Scientist: What surface does the binder cover on this putative ABC transport ATP-binding subunit from Acetobacter? The binder is a 73-residue miniprotein, and here are the sequences.

Target: MPALFSASGALEEDAIQSALESLTLFGIPQLAMQAMDELSGGQRQLVGLAQALSRKPQALLLDEPLSALDLHHQFAVMDILRRESAAHQLVTVLVLHDLNIALNMTDFVTVLHDGQMVASGPPTAVLTPELLRDVYRVHARVEEGADGKKFVSVDGIA

Starting binder: MARIRLVAILDVDSPASLFHKALAKLAEKNLPDEEAVELIKKAVEVREKLEKGEEVDEDYEVDYGIAYLKRKS

This is the structural model for those sequences.
């Protein structure tokens, strides 16, 4: 059974088409017709995301959705999430480890340490040299590139 | 009304996911978007009910670290 059709609950025709569009934007439309057991862990995650987005959800909750993906697919996922959130009133919560993706591609950041929320707010208010020193135990700078985007540059351990 | 669409959770300590702990902590905080807070709270509540075998009005599915919440029409 193709991966796109293997989820419990049959997808409506519009949802199938939307999932195919998402897979096409990910650059992997061919995965729509492959069996789930033929897919890598990262490929299964992309198919699962396309299926979830096709449902037009109110909230999308992603546990380390980028960790198994190469750089191209990481940005493709983030671009789609930003587009879907703007277009369809979708609230997405995702666990990330890349400080610069959190800084530049999200609206709100929550930092957990020892199971406690130690900081939360807009990315630029949270991801400061002080937080990186005190919580991540690294020396870092937050700089502005030529395009006006800010970035975190880690200099070493603190 | 501030619109918060993409919320990043940065977990400093764990290579293993603490996803539901993170969601619960986020739900305890007052995000400046009340609709986002209510959706996150509902997702936590729906998951807890489903784990106890209770019925819910919402669609909630989890696969490969991906969960979504949608109110049944």
């Amino acid at each position: 059974m193709p991966a796109l059709f293997s989820a419990s609950g049959a997808l409506e025709e519009d949802a199938i088409q939307s999932a195919l569009e998402s897979l096409t934007l990910f650059g992997i439309p061919q995965l729509a017709m492959q069996a789930m057991d033929e897919l890598s862990g990262g490929q299964r995650q992309l198919v699962g995301l396309a299926q979830a987005l096709s449902r037009k959800p109110q909230a999308l909750l992603l546990d380390e959705p980028l960790s198994a993906l190469d750089l191209h697919h990481q940005f493709a996922v983030m671009d789609i999430l930003r587009r879907e959130s703007a277009a369809h009133q979708l609230v997405t919560v995702l666990v990330l480890h890349d400080l610069n993706i959190a800084l530049n591609m999200t609206d709100f950041v929550t930092v957990l340490h020892d199971g406690q929320m130690v900081a939360s707010g807009p990315p630029t208010a949270v991801l400061t040299p002080e937080l990186l020193r005190d919580v991540y135990r690294v020396h870092a700078r937050v700089e502005e590139g030529a395009d006006g985007k800010k970035f975190v540059s880690v200099d070493g351990i603190a | 009304m501030a619109r918060i669409r993409l919320v990043a959770i940065l977990d400093v300590d764990s290579p293993a996911s603490l996803f539901h702990k993170a969601l619960a902590k986020l739900a305890e905080k007052n995000l400046p978007d009340e609709e986002a807070v209510e959706l996150i709270k509902k997702a936590v509540e729906v998951r807890e009910k489903l784990e106890k075998g209770e019925e819910v009005d919402e669609d909630y599915e989890v696969d490969y670290g991906i969960a979504y919440l949608k109110r049944k029409s």

Colleague: Mostly hydrophobic strands and their flanking helices. The binder's first strand pairs between target stretches Thr92 to Leu96 and Asp107 to Leu112, its third strand follows target Gln58 to Asp63, and its helices cover the side chains alongside. None of these binders has been made or assayed, so all structures and outcomes are computed.

Scientist: Binder loop residue Leu31 rests on target Phe108. Gain, loss or no change from Leu31Gln?

Colleague: No change is predicted. Glutamine keeps that contact and hydrogen-bonds to target Ser120, apparently an even trade for leucine's hydrophobicity.

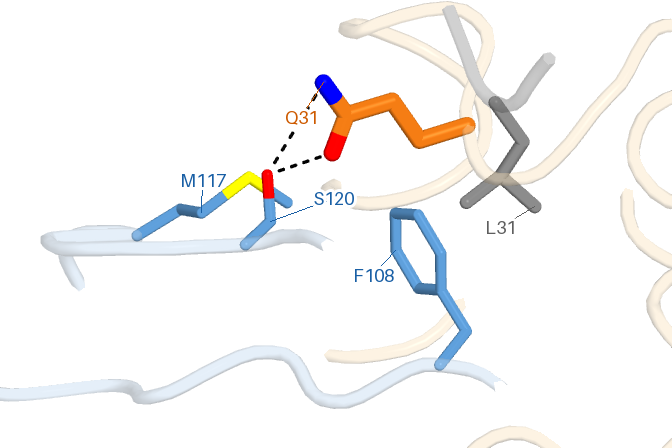
Leu31Gln near target Phe108, Met117 and Ser120, with the old side chain gray, the new one orange and target residues blue. Here and below, any dashes link polar atoms that lie close in one sampled model; the discussion ignores those that don't recur across predictions.

Scientist: Val7, in the binder's first strand, touches target Val93 and Phe108. I'm curious whether Val7Met holds the target more firmly than the parent, our best design so far.

Colleague: No, just as firmly in the model. Methionine preserves those contacts and the backbone pairing, so its length seems to add little.

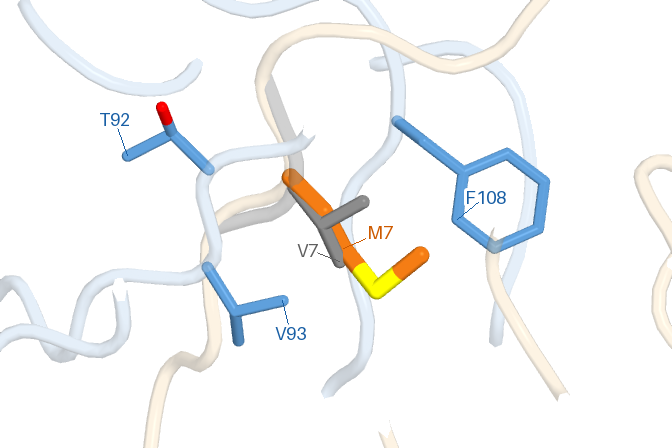
Val7Met beside target Thr92, Val93 and Phe108.

Scientist: Binder loop residue Lys29 lies against target Met117. Will Lys29Ala engage the target more strongly?

Colleague: Yes, more strongly by prediction, and this variant becomes the parent. Alanine touches both Met117 and Phe108. A small, uncharged side chain probably sits more easily on this hydrophobic patch.

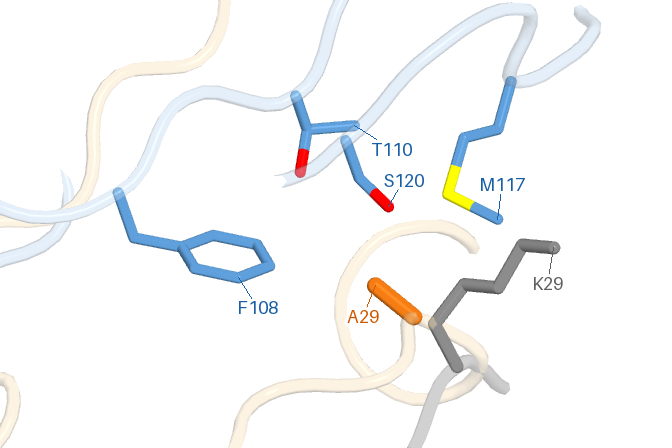
Lys29Ala near target Phe108, Thr110, Met117 and Ser120.

Scientist: Tyr68, in the binder's third strand, contacts target Ala52, Arg55 and Pro57 and hydrogen-bonds to Arg55. Gain or loss from Tyr68Ala?

Colleague: Neither, as modelled. Alanine retains only Pro57, suggesting that the ring and its hydrogen bond contribute little overall.

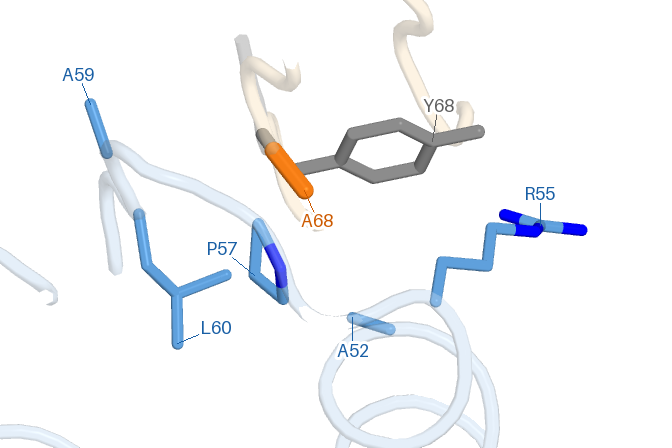
Tyr68Ala near target Ala52, Arg55 and Pro57.

Scientist: Ile40, in the binder's second helix, meets target Val93. Does Ile40Met give a firmer hold?

Colleague: No, a looser one is predicted. Methionine also reaches target Leu61 and Val91, so the added contacts don't explain it. Perhaps compact, less flexible isoleucine fits better.

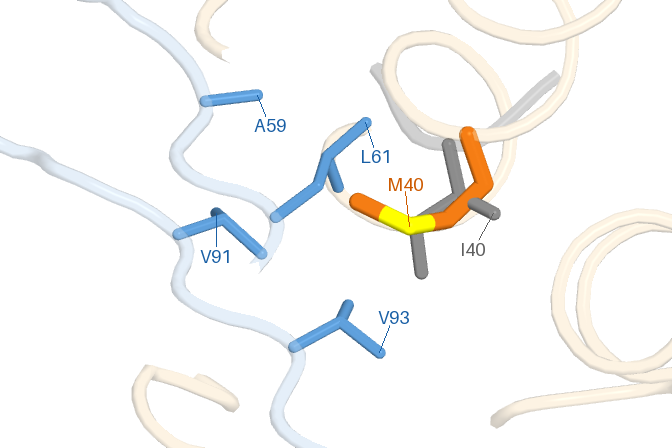
Ile40Met beside target Leu61, Val91 and Val93.

Scientist: Binder Ile66, in the third strand, sits against target Gly48, Leu49 and Leu62. Will Ile66Thr bind more strongly?

Colleague: No, about as strongly in the prediction. Threonine keeps Leu62 and trades the others for target Ala52. Its similarly branched, strand-friendly shape may suffice.

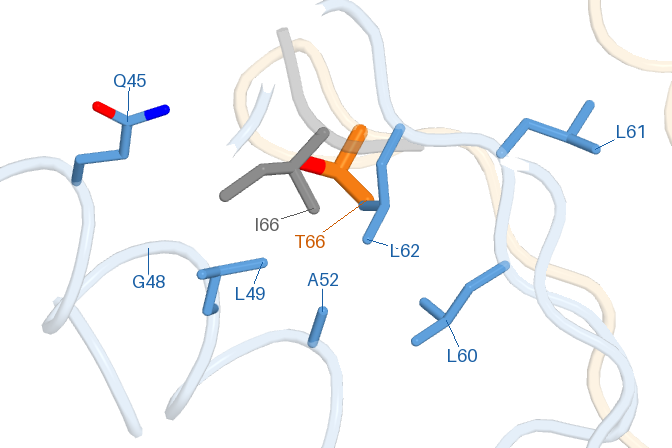
Ile66Thr among target Gly48, Leu49, Ala52 and Leu62.

Scientist: Next door, binder Ala67 touches target Leu61 and pairs with its backbone. Gain, loss or no change from Ala67Leu?

Colleague: A predicted loss. Leucine makes the same contacts, leaving the cause unclear, though it may crowd the site.

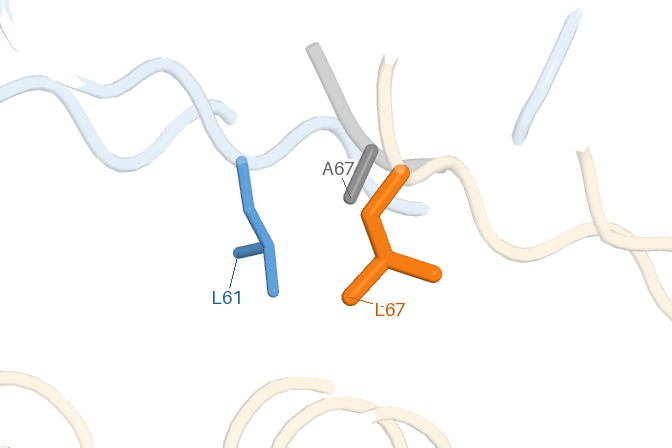
Ala67Leu beside target Leu61.

Scientist: Binder strand residue Leu10 nestles among target Leu96, Ala102, Val109, Val111 and Leu127, while loop residue Asn30 grazes target Phe108 and Ser120. Does Leu10Ile + Asn30Pro hold more firmly?

Colleague: Yes, more firmly in the model, and both swaps enter the parent. Isoleucine touches target Leu99 and Val109 with backbone pairing intact, while proline remains peripheral. Isoleucine may favor the strand and proline may stiffen the loop, but neither can be credited alone.

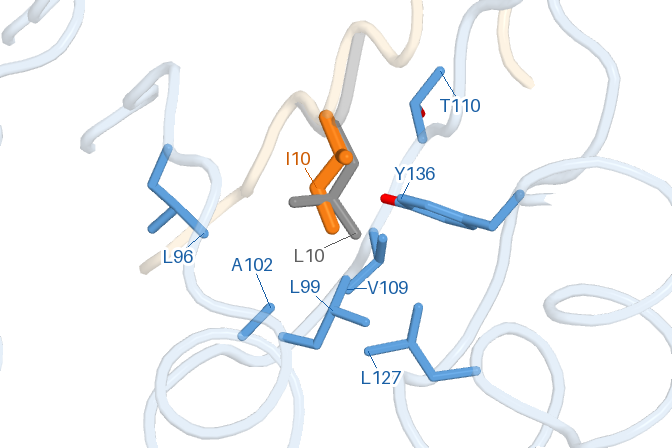
Leu10Ile near target Leu96, Leu99, Ala102, Val109 and Leu127.

Scientist: Binder Ala36, in the second helix, touches target Val91, and Tyr68 lies on target Ala52, Arg55 and Pro57. Will Ala36Ile + Tyr68His engage more strongly?

Colleague: No, less strongly, as computed. Isoleucine still meets Val91, and histidine loses Ala52. Since alanine was tolerated at 68, bulk at 36 is a suspect, but the swaps aren't separated.

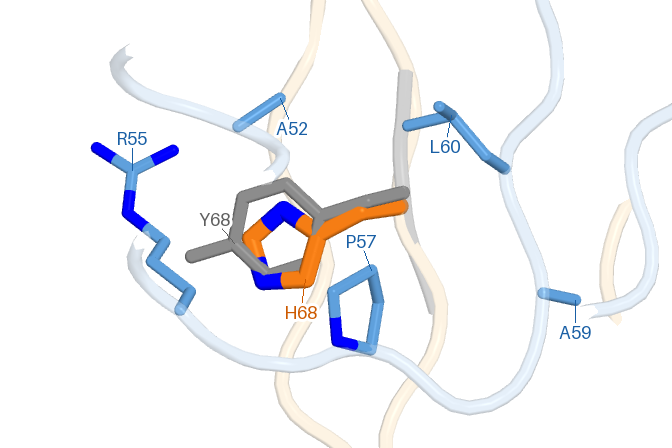
Tyr68His near target Ala52, Arg55 and Pro57.

Scientist: Binder Leu69 pairs through its backbone with target Gln58 and Ala59. Gain, loss or no change from Leu69Trp?

Colleague: A large predicted loss. Tryptophan keeps the pairing and adds side-chain contact with Gln58, which doesn't account for the drop. The bulky ring may disturb the packing around this strand.

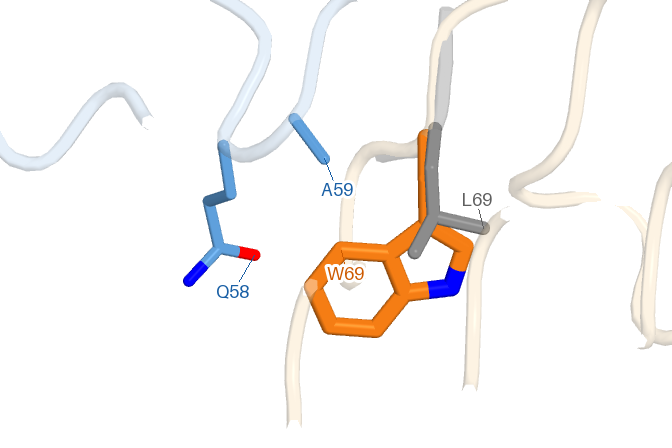
Leu69Trp beside target Gln58 and Ala59.

Scientist: Phe19, in the binder's first helix, covers target Leu61, Leu62, Asp63 and Val95. Tyr60, in its second strand, only brushes Leu61. Is the hold firmer with Phe19His + Tyr60Ile?

Colleague: No, it is predicted to be less firm. Neither new residue keeps steady target contact. Losing phenylalanine's hydrophobic cover is a plausible cause, though either swap could contribute.

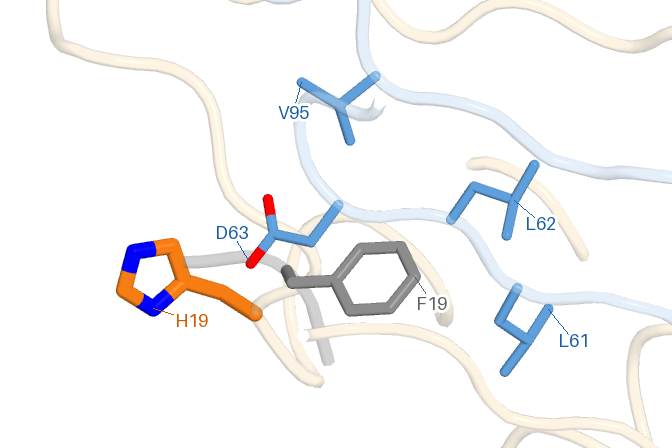
Phe19His near target Leu61, Leu62, Asp63 and Val95.

Scientist: Binder Arg71, near the chain's end, makes a backbone hydrogen bond to target Gln58. Will Arg71Gln bind more strongly?

Colleague: No, less strongly in the model. That bond survives, so the contacts offer no explanation. Arginine's charge might matter at longer range.

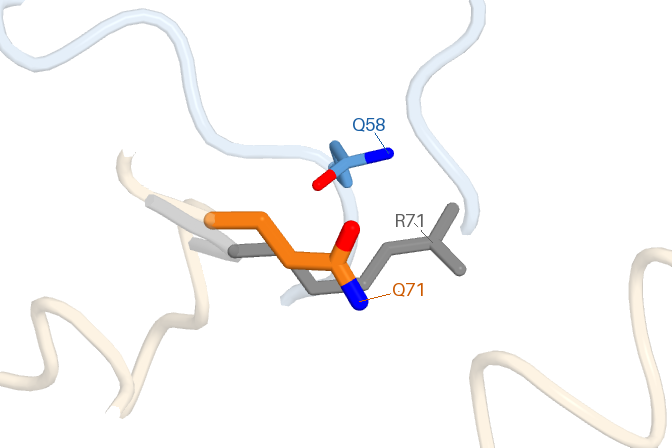
Arg71Gln beside target Gln58.

Scientist: Leu6, in the binder's first strand, tucks against target Arg82, Thr92 and Thr106. Gain, loss or no change from Leu6Glu?

Colleague: A computed loss. Glutamate hydrogen-bonds to target Ser85 but loses Thr92 and brings negative charge near target Asp107. The pocket probably prefers a nonpolar occupant.

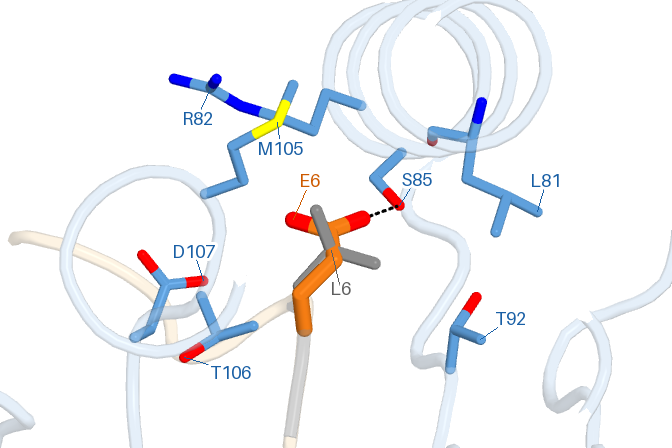
Leu6Glu among target Arg82, Ser85, Thr92, Thr106 and Asp107.

Scientist: The parent's Ala29 touches target Met117. I wonder whether Ala29Met holds more firmly.

Colleague: No, far less firmly by prediction, although methionine reaches target Phe108 and Ser120 too. Lysine and methionine are both long and both trail alanine, so size seems to matter here, beyond charge.

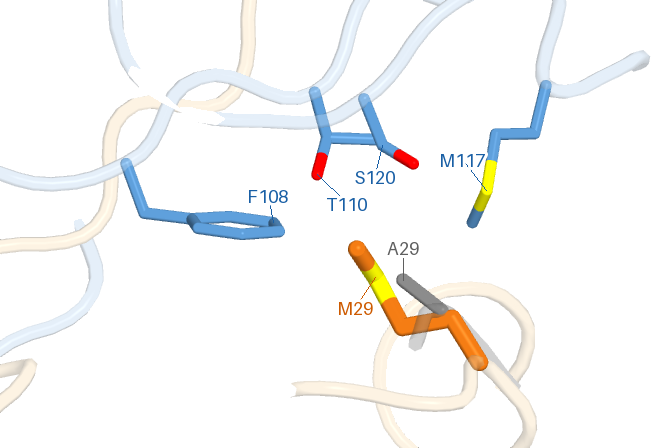
Ala29Met near target Phe108, Thr110, Met117 and Ser120.

Scientist: Ala22, in the binder's first helix, just skims target Leu112. Will Ala22Met engage more strongly?

Colleague: No, about as strongly, as modelled. Methionine settles on target Val95 and Leu112, but binder Asp11 loses Leu112 and binder Leu23 loses target Val93, possibly cancelling the benefit.

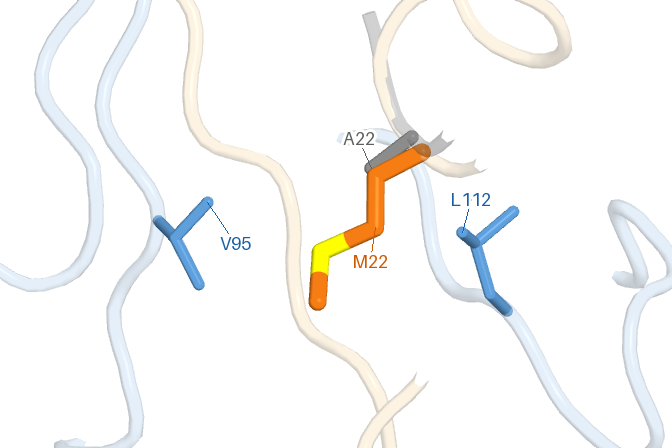
Ala22Met beside target Val95 and Leu112.

Scientist: Binder loop residue Ala16 makes a backbone hydrogen bond to target Glu64. Gain, loss or no change from Ala16Gly?

Colleague: A predicted gain, making this the parent. Glycine has no lasting target contact, so no new bond explains it. Its backbone freedom may relax the loop leading into the first helix.

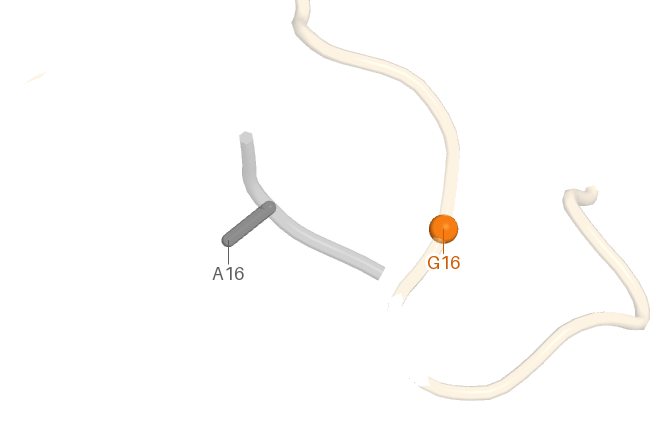
Ala16Gly, with the old binder laid onto the new pose and no target residue close enough to draw.

Scientist: Binder Tyr60 makes only glancing contact with target Leu61. Does Tyr60Phe alone give a firmer hold?

Colleague: No, a weaker one in the model. Phenylalanine is just as marginal, so the hydroxyl may instead support the binder's fold. This also cautions against blaming the earlier paired loss entirely on Phe19His.

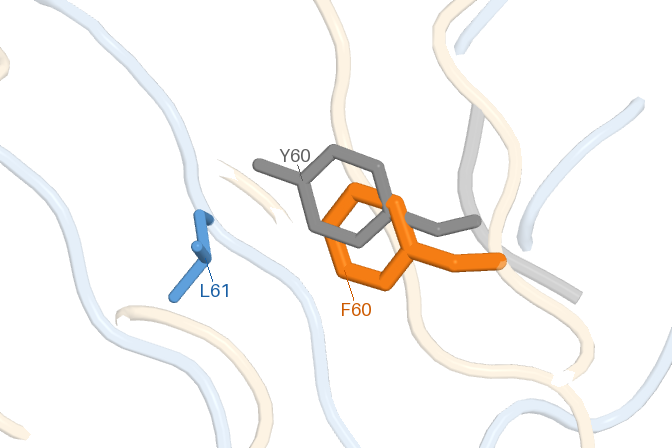
Tyr60Phe near target Leu61.

Scientist: In this parent, binder Leu6 touches target Leu81, Arg82, Thr92 and Thr106. Will Leu6Gln bind more strongly?

Colleague: No, less strongly by prediction. Glutamine hydrogen-bonds to target Ser85 and the Leu81 backbone, but gives up packing on Leu81, Arg82 and Thr92. With neutral glutamine and charged glutamate both falling short, lost hydrophobic fit is the likely common cause.

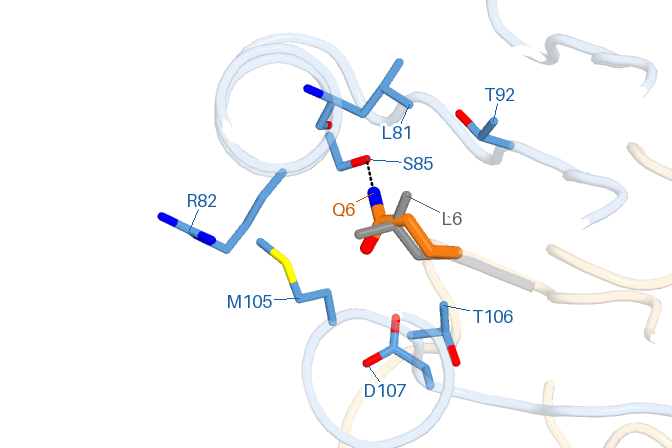
Leu6Gln among target Leu81, Arg82, Ser85, Thr92 and Thr106.

Scientist: Binder Phe19 still covers target Leu61 to Asp63 and Val95, and Arg71 bonds through its backbone to target Gln58. Gain, loss or no change from Phe19Arg + Arg71Leu?

Colleague: A predicted loss. Arginine at 19 finds no stable contact, while leucine keeps the backbone bond and leans on Gln58. Uncovering the hydrophobic patch may hurt, but replacing Arg71 alone was already unfavorable, so the blame can't be assigned.

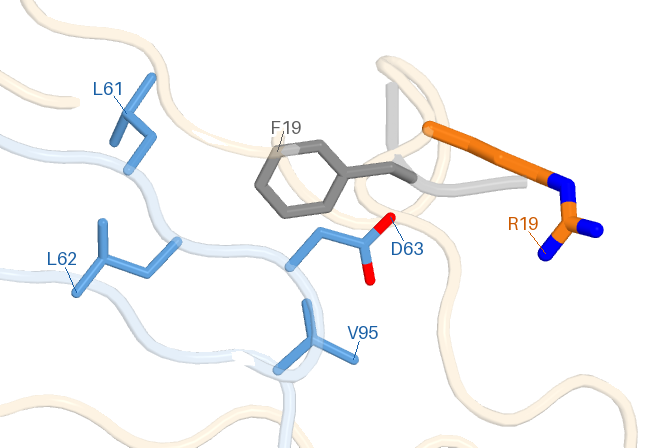
Phe19Arg near target Leu61, Leu62, Asp63 and Val95.

Scientist: Which design comes out best overall?

Colleague: The one carrying Leu10Ile + Ala16Gly + Lys29Ala + Asn30Pro. It is predicted to bind far better than the start, with a confidently modelled interface.

Its sequence: MARIRLVAIIDVDSPGSLFHKALAKLAEAPLPDEEAVELIKKAVEVREKLEKGEEVDEDYEVDYGIAYLKRKS

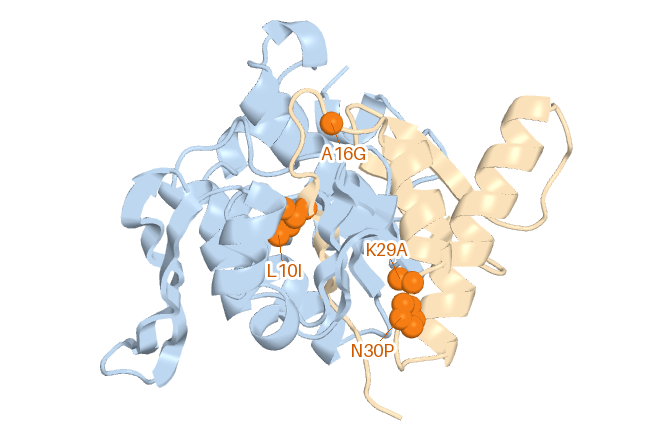
The whole final complex, with the target pale blue, the binder pale orange and side chains that differ from the start as orange spheres.

Scientist: So what does this target want from a binder?

Colleague: The predictions favor backbone pairing along binder residues 5 to 12 and 65 to 69, backed by well-fitted hydrophobic side chains. That means leucine at 6 in the pocket by target Leu81 and Thr92, isoleucine at 40 against target Val93, and probably phenylalanine at 19 over target Leu61 and Val95. They favor small residues at binder positions 29, by target Met117, and 67, by target Leu61, along with glycine at 16 and the pairing of Ile10 with Pro30. Binder Tyr60 and Arg71 are worth keeping despite their sparse contacts, while positions 7, 22, 31, 66 and 68 each tolerate the single swap tried.

The predictions disfavor polar side chains at 6, long ones at 29, leucine at 67 and tryptophan at 69. On this surface, extra contacts alone are a poor guide to predicted affinity.